The target was a stress-response A/B barrel domain-containing protein from the leotiomyceta fungi, and the sequence used may represent a single domain of it. The binding site spanned helices and strands, combining hydrophobic side chains with a highly charged helical stretch.

Target sequence: MTIIHIVLFEFKPTTELELIQEVCKNMLALRHNCVHPRTNRPYIIESSGGRDNSPEGHQGGFSHGFVSHFANEQDRRYYIEEDPAHQAFVKSLDGIIQNVRVVDYEPGKY

The binder was an antibody Fv with a heavy chain (HC) and a light chain (LC).

Starting design: VH: QVQLQESGPGLVKPSQTLSLTCSFSGFYINGYEVAWGWIRQPSGKGLEWLAYIPVFGENQYNPSLKSRLTISKDTSKNQVSLKITSVTAADTAVYFCARIALRAVTYWGQGTLVTVSS VL: DIQMTQSTSSLSASVGDRVTITCRASQRIDDFLAWYQQKPGKAVKLLIYYAKELSSGVPSRFSGSGSGTDYTLTISSLQQEDFATYFCQQGYSKLWTFGQGTKLEIK

Modelled complex:
């Protein structure tokens, strides 16, 4: 069952636009860089992201959002717990972001 | 490889402050998908959640102990600490540090026994 | 607070037996249920998360099932190394709670 992974970032006010754009590119590159160790094949089915432009004003300080799809819970666990490309990305956020919001769901499961 | 190791005093006198430290290796302490915490187990009894410290947001404490607990972390040392003030014999237990992900404790320390005795 | 109840405090079984251990939550926990194995002198080990997902490195003889408030850990063919205490834990609410534990003893 597909898992939808939603991540919202809030950047520190001091983070320059160029660095924000680099983080966004690196986040999206995880679709290609996160691979299964035995097959060396990408396992993130789909991903997208961008800067918030919602006019409703309920962003709560979050400026950027990203969506990733996993085929199953084992792939999500590997991503969170073991994947070295993902771990390197998360470490690279040190000093750059000041908040994160994460919500995951299985489509149709309420 | 993720490893967690508790360090503590072993013996503490009543009314003193118990201080515990957990050191980890093999994982980045400030990854936003994880949190760190403390659990204890009195002899012959069940597991009791004490506190956790997320990367973002407020620390969480067991409400029955909240006034006596402080959890903190030191990123430069890759350490998480717990303080319990005004200890009594009821605080005698094995104390475990915990790495939290997936709404579960994914890695436990070996545990350190703390005895509160005169 | 969500209370987690393991109604059986100890079980006796033989190597090769199929063993089930139950856990009941005081309210719906939406499958945010984990199982742990505790042995003397060893670190506690996560076996199952999200009710039925096997943690990395856990043998396939372990399985989790259930939903709503009622959850089960099953060991399909008991091995010598499986004699331990087993705890459930809910991860649904902000304050996580554990079951009292079920000690699995050799018969």
């Amino acid at each position: 069952m597909t898992i939808i992974h939603i991540v919202l970032f809030e950047f520190k006010p001091t983070t320059e636009l160029e660095l924000i754009q680099e983080v966004c590119k690196n986040m999206l590159a995880l679709r290609h860089n996160c691979v299964h160790p035995r097959t060396n094949r990408p396992y993130i089915i789909e991903s997208s992201g961008g800067r918030d432009n919602s006019p409703e004003g309920h962003q709560g300080g979050f400026s950027h959002g990203f969506v990733s799809h996993f085929a199953n819970e084992q792939d999500r666990r590997y991503y969170i717990e073991e994947d070295p490309a993902h771990q390197a990305f998360v470490k690279s956020l040190d000093g750059i972001i000041q908040n994160v919001r994460v919500v995951d769901y299985e489509p149709g499961k309420y | 490889q993720v490893q967690l190791q508790e360090s503590g005093p072993g013996l503490v006198k009543p009314s003193q402050t118990l201080s515990l430290t957990c050191s980890f290796s093999g994982f980045y302490i400030n990854g936003y998908e994880v949190a760190w915490g403390w659990i204890r187990q009195p002899s012959g009894k069940g597991l009791e959640w004490l506190a956790y410290i997320p990367v973002f947001g407020e620390n969480q404490y067991n409400p029955s102990l909240k006034s006596r607990l402080t959890i903190s972390k030191d990123t430069s040392k890759n350490q998480v600490s717990l303080k319990i003030t005004s200890v009594t014999a009821a605080d005698t237990a094995v104390y475990f540090c915990a790495r939290i992900a997936l709404r579960a404790v994914t890695y436990w320390g070996q545990g350190t026994l703390v005895t509160v005795s005169s | 607070d969500i209370q987690m109840t393991q109604s059986t405090s100890s079980l006796s079984a033989s190597v090769g037996d199929r063993v089930t251990i139950t856990c009941r939550a005081s309210q719906r926990i939406d499958d945010f249920l984990a199982w742990y194995q505790q042995k003397p002198g060893k670190a506690v080990k996560l076996l199952i998360y999200y009710a039925k997902e096997l943690s990395s490195g856990v043998p396939s003889r372990f399985s989790g099932s259930g939903s709503g408030t009622d959850y089960t850990l099953t060991i399909s063919s008991l091995q010598q190394e499986d004699f331990a205490t087993y705890f459930c834990q809910q991860g649904y609410s902000k304050l996580w709670t554990f079951g009292q534990g079920t000690k699995l003893e050799i018969k």

All structures and outcomes were computed rather than measured, so every statement about binding is a prediction from a modelled interface. Numbering is sequential along each chain. Binder residues carry HC or LC, and residues without a prefix belong to the target. Each mutant was made from, and compared with, the best design so far, termed the incumbent.

## Mutant 1

The substitutions HC Y28→F, HC Y32→L and LC E53→D left the ranking about level, and the starting design remained the incumbent. In CDR-H1, HC F28 lost the tyrosine's packing against K91 and D94 and its hydrogen bond to D94. HC L32 kept F9 and V90 and gained V7, but no longer reached L93, V100 or V102. In CDR-L2, LC D53 gave up a hydrogen bond to Q74 and placed its negative charge near E73. The pose also shifted, bringing HC I29 against V90 and K91 and HC N30 against Q87, which may have offset the losses.

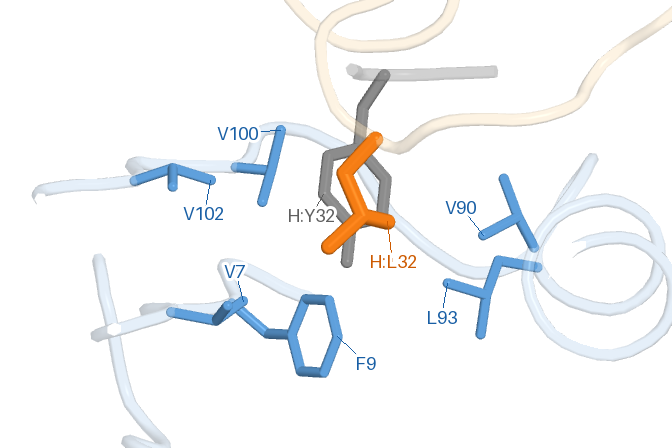
HC Y32→L is shown with V7, F9, V90, L93, V100 and V102, with the old side chain gray, the new one orange and target residues blue. In every panel, a dashed line is a polar contact in that particular model; a bond that most other predictions lack is treated as absent in the text.

## Mutant 2

Combining HC Y32→L, HC F56→H and LC S55→G had a strongly negative predicted effect. No reliable pose emerged. In the incumbent, HC F56 of CDR-H2 lay along I97, Q98, N99 and V100, whereas LC S55 made no consistent contact. Because HC L32 had been tolerated in mutant 1, the more polar histidine or the flexible glycine may have been responsible, possibly in combination with the leucine.

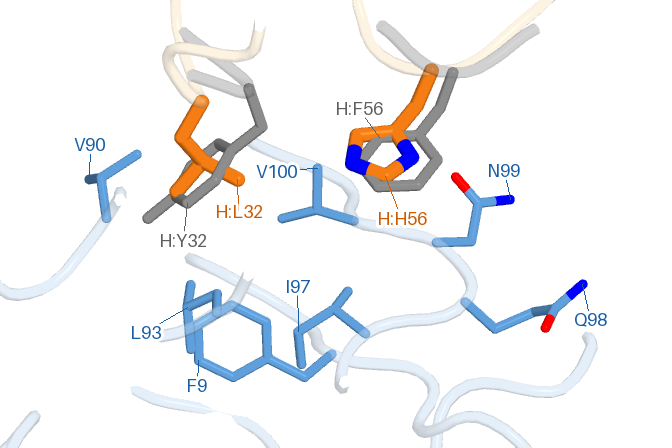
HC Y32→L and HC F56→H are shown with F9, V90, L93 and I97 to V100.

## Mutant 3

The mutant carrying HC F56→M, HC L102→W and HC T106→K ranked far lower. Methionine removed the ring beside I97 to V100. In CDR-H3, tryptophan added bulk where leucine had rested against R77 and E81, and lysine replaced a threonine that only grazed E81. The complex could not be modelled with confidence, and no single substitution could be blamed.

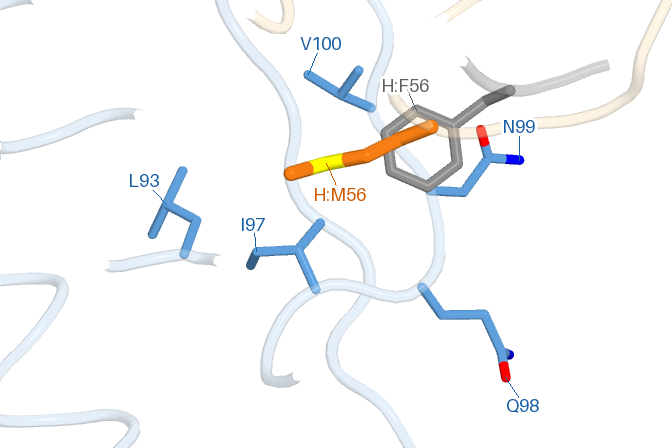
HC F56→M is shown beside L93 and I97 to V100.

## Mutant 4

With HC F27→Q, HC R99→S and LC Y49→D, the ranking fell steeply. HC F27 had only brushed the target, but HC R99 in CDR-H3 had formed a salt bridge with E81, and the framework residue LC Y49 had leaned on R77. Removing both holds on the charged helix plausibly explained the absence of a dependable pose.

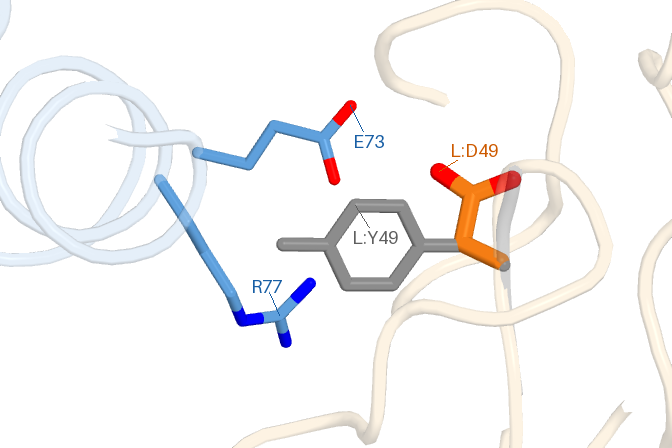
LC Y49→D is shown with E73 and R77, with the mutant laid onto the incumbent's pose.

## Mutant 5

On its own, HC G31→N had an essentially neutral predicted effect and was not retained. Asparagine gave this CDR-H1 position a side chain to set against V90, which glycine had scarcely reached. HC F27 also gained contact with E81, but HC Y32 lost L93 and HC L102 lost E81, so gains and losses appeared to cancel.

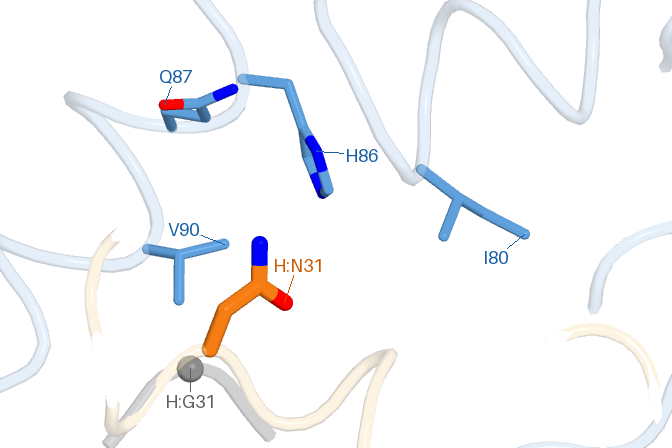
HC G31→N is shown with I80, H86, Q87 and V90.

## Mutant 6

HC R99→K, HC L102→K and LC S56→R together ranked far below the incumbent. The original residues had provided the salt bridge to E81, packing against R77 and E81, and a glancing contact with R77 and E82, respectively. Added positive charge might seem suited to these glutamates, but the helix also carried R76 and R77, which could have repelled it. Without a trustworthy pose, this remained conjecture.

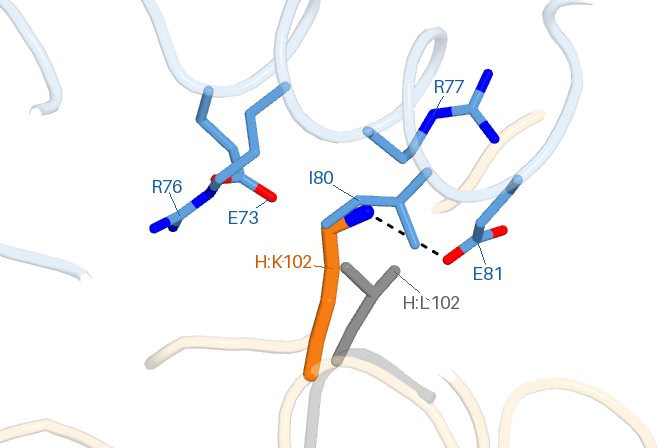
HC L102→K is shown with E73, R76, R77, I80 and E81.

## Mutant 7

For HC Y32→F, HC E33→Y and LC E53→I, the predicted effect was large and negative. The first substitution deleted a hydroxyl, and the others replaced glutamates that had hydrogen bonded to H86 and Q74. Lost polar interactions, or crowding by the new tyrosine near I80, could have contributed, although the mutant's placement was too uncertain to tell.

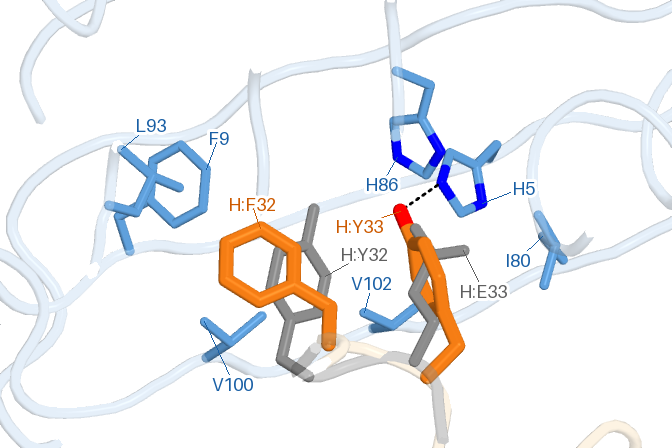
HC Y32→F and HC E33→Y are shown with H5, F9, I80, H86, L93, V100 and V102.

## Mutant 8

The single substitution HC F56→Y ranked on a par with the incumbent, which was kept. Tyrosine covered I97 to V100 just as phenylalanine had. The shared ring seemed to supply the packing, while the hydroxyl was accommodated without evident benefit.

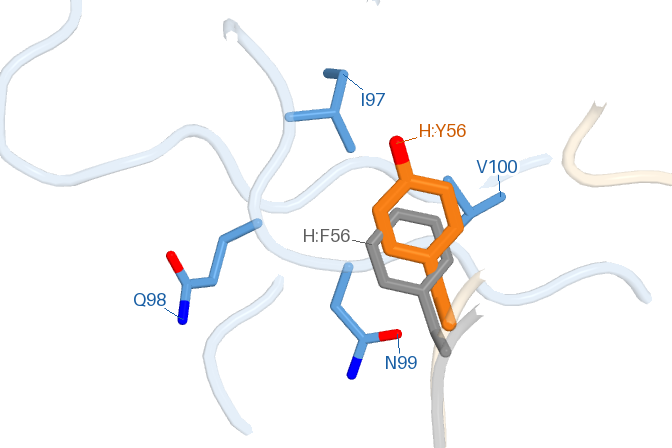
HC F56→Y is shown beside I97, Q98, N99 and V100.

## Mutant 9

Introducing HC F27→V, LC Y49→D and LC S55→E lowered the ranking. HC V27 lost the phenylalanine's faint contacts, and LC D49 exchanged packing against R77 for a position near the like-charged E73. LC E55 formed a salt bridge with R77 but also approached E81. Repulsion between acidic groups may have outweighed both that bridge and a new contact between HC L102 and I80.

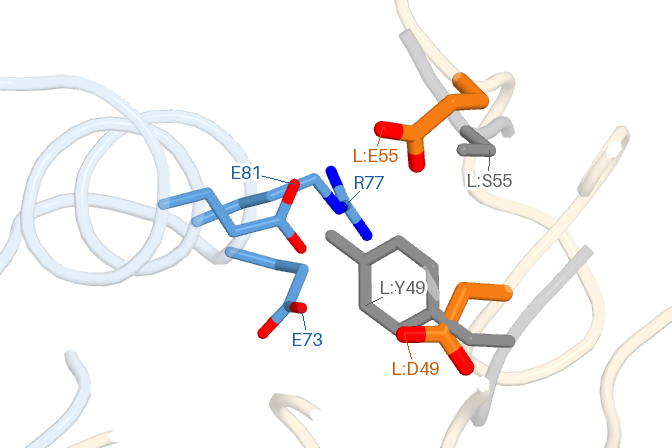
LC Y49→D and LC S55→E are shown with E73, R77 and E81.

## Mutant 10

HC Y32→V had a severely negative predicted effect. Tyrosine had spanned a hydrophobic patch formed by F9, V90, L93, V100 and V102, and with valine no convincing pose was found. The short, branched side chain probably could not reach far enough into this patch, whereas the longer leucine of mutant 1 had occupied part of it.

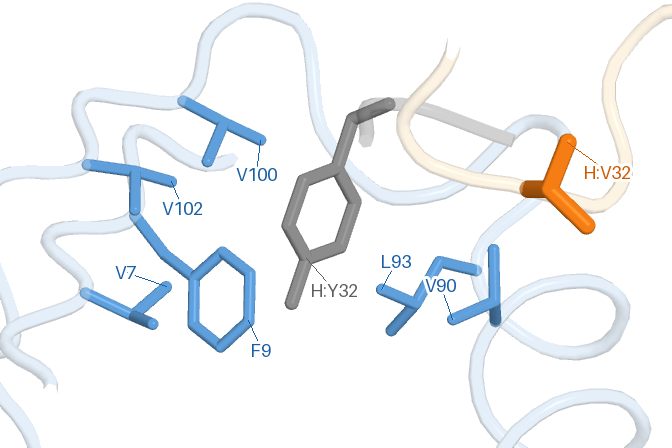
HC Y32→V is shown with V7, F9, V90, L93, V100 and V102, with the mutant superimposed on the incumbent's pose.

## Mutant 11

The HC F56→L mutant ranked lower. Leucine held on to N99 and V100 but lost I97 and Q98, and a hydrogen bond between LC Y50 and E106 also disappeared. Hydrophobicity alone thus seemed insufficient here, with a broad, flat ring better suited to covering the segment.

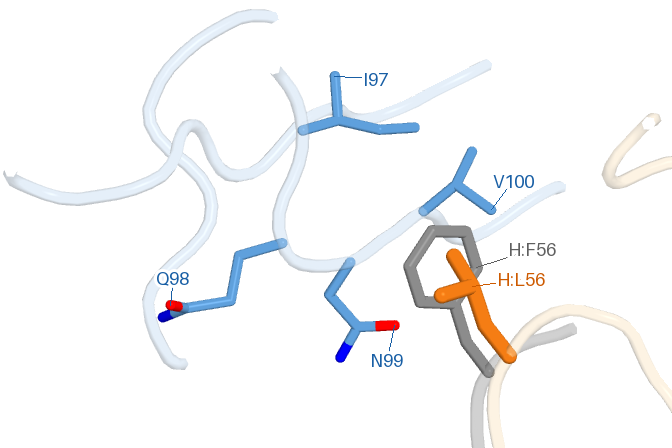
HC F56→L is shown beside I97, Q98, N99 and V100.

## Mutant 12

Together, HC G31→N, HC F56→Y and HC L102→F ranked higher, and all three passed into the new incumbent. HC N31 rested against V90, HC Y56 preserved the contacts along I97 to V100, and HC F102 added I80 to R77 and E81. Elsewhere, HC E33 gained a hydrogen bond to H5, and HC F27 and HC R99 packed against E81, although LC Y50 lost its bond to E106.

The first two substitutions had each been neutral alone, suggesting a role for the phenylalanine's wider coverage of the helix. It was never tested singly, however, so the gain may have required the combination.

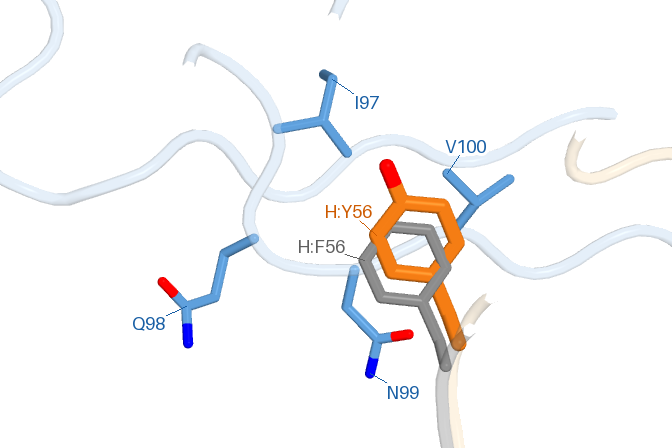
HC F56→Y is shown with the target segment I97 to V100.

## Mutant 13

Adding HC Y28→F, HC G57→N and LC L54→V made little difference to the ranking, and none was carried forward. HC F28 still lay against K91 and D94 but lacked the hydrogen bond to D94, while HC N30 gained one, perhaps in compensation. HC N57 merely skimmed N99, V100 and R101. LC V54 made a backbone hydrogen bond to R77, with no net advantage to the mutant.

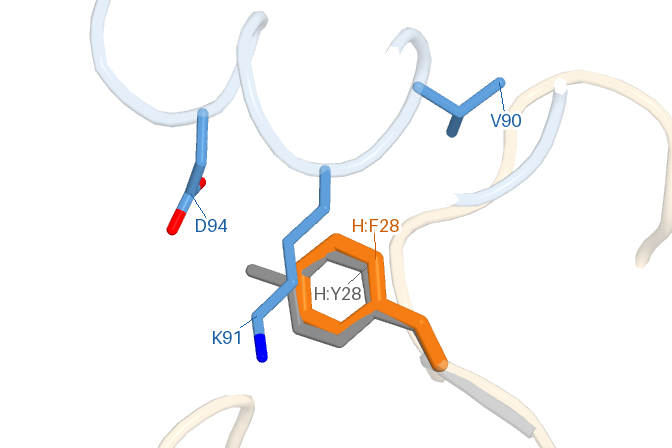
HC Y28→F is shown with V90, K91 and D94.

## Mutant 14

For LC S55→Y, the predicted effect was positive, and this mutant became the incumbent. Serine had made no lasting contact from this CDR-L2 position, whereas tyrosine packed against R77 and E81 and hydrogen bonded to E81. As the sole substitution, it accounted for the gain. Its uncharged ring and hydroxyl probably let it engage both oppositely charged residues without the like-charge encounter of LC E55 in mutant 9.

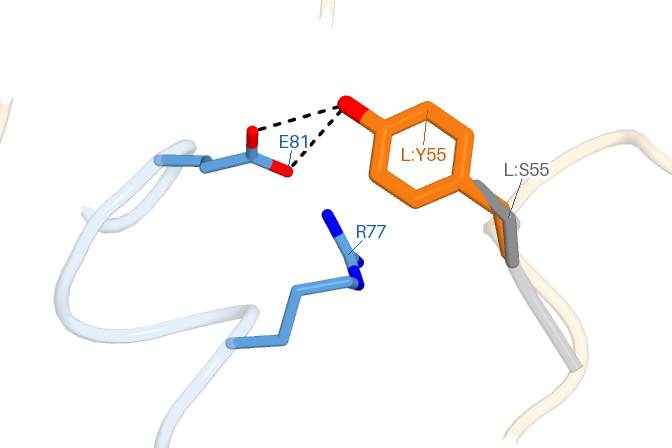
LC S55→Y is shown with R77 and E81.

## Mutant 15

The combination of HC N31→L, HC Y56→N and LC Y55→K ranked much lower and was discarded. It altered the residue facing V90 and removed the rings lying against I97 to V100 and against R77 and E81. Loss of aromatic packing was a plausible cause, but no reliable pose was obtained and the individual effects could not be separated.

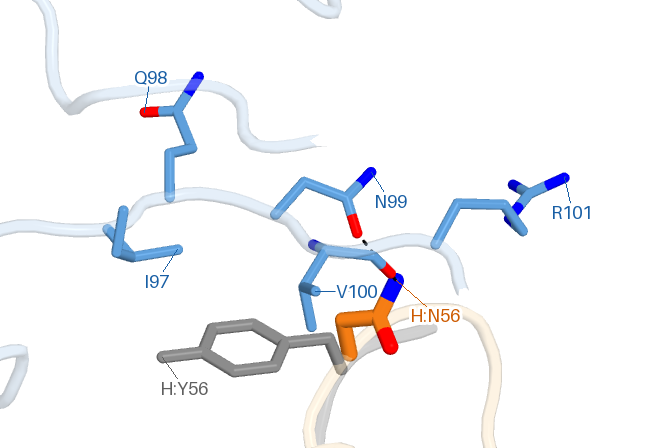
HC Y56→N is shown beside I97 to R101.

## The final design and the target's preferences

Mutant 14 was the best design overall. It carried HC G31→N, HC F56→Y, HC L102→F and LC S55→Y, ranked far higher than the starting design, and had a confidently predicted interface.

Final design: VH: QVQLQESGPGLVKPSQTLSLTCSFSGFYINNYEVAWGWIRQPSGKGLEWLAYIPVYGENQYNPSLKSRLTISKDTSKNQVSLKITSVTAADTAVYFCARIAFRAVTYWGQGTLVTVSS VL: DIQMTQSTSSLSASVGDRVTITCRASQRIDDFLAWYQQKPGKAVKLLIYYAKELYSGVPSRFSGSGSGTDYTLTISSLQQEDFATYFCQQGYSKLWTFGQGTKLEIK

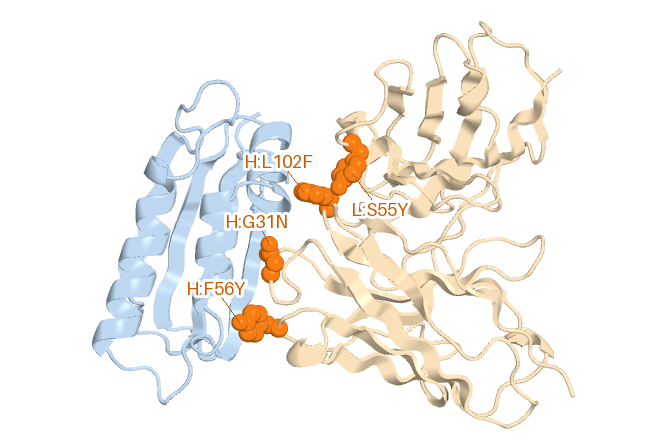
The whole final complex is shown with the target pale blue, the binder pale orange and side chains that differ from the start as orange spheres.

The predictions favored aromatic side chains across three parts of the site. HC Y32 spanned the hydrophobic patch around F9 and V90, phenylalanine or tyrosine at HC 56 covered I97 to V100, and HC F102 and LC Y55 lay against the helix bearing R77 and E81. Polar contacts surrounded this packing: HC R99 formed a salt bridge with E81, and hydrogen bonds joined HC E33 to H5, HC Y28 to D94, LC Y49 to E73 and LC E53 to Q74. These were not tested individually, and the bonds from HC Y28 and LC E53 could be lost within neutral combinations.

The clearest changes to avoid were valine at HC 32 and leucine at HC 56, each of which weakened predicted binding on its own. Every mutant that added charge near the helix also ranked lower, although always with several substitutions at once. On that surface of mixed charge, the predictions favored keeping the existing salt bridge and extending contact with uncharged aromatic rings.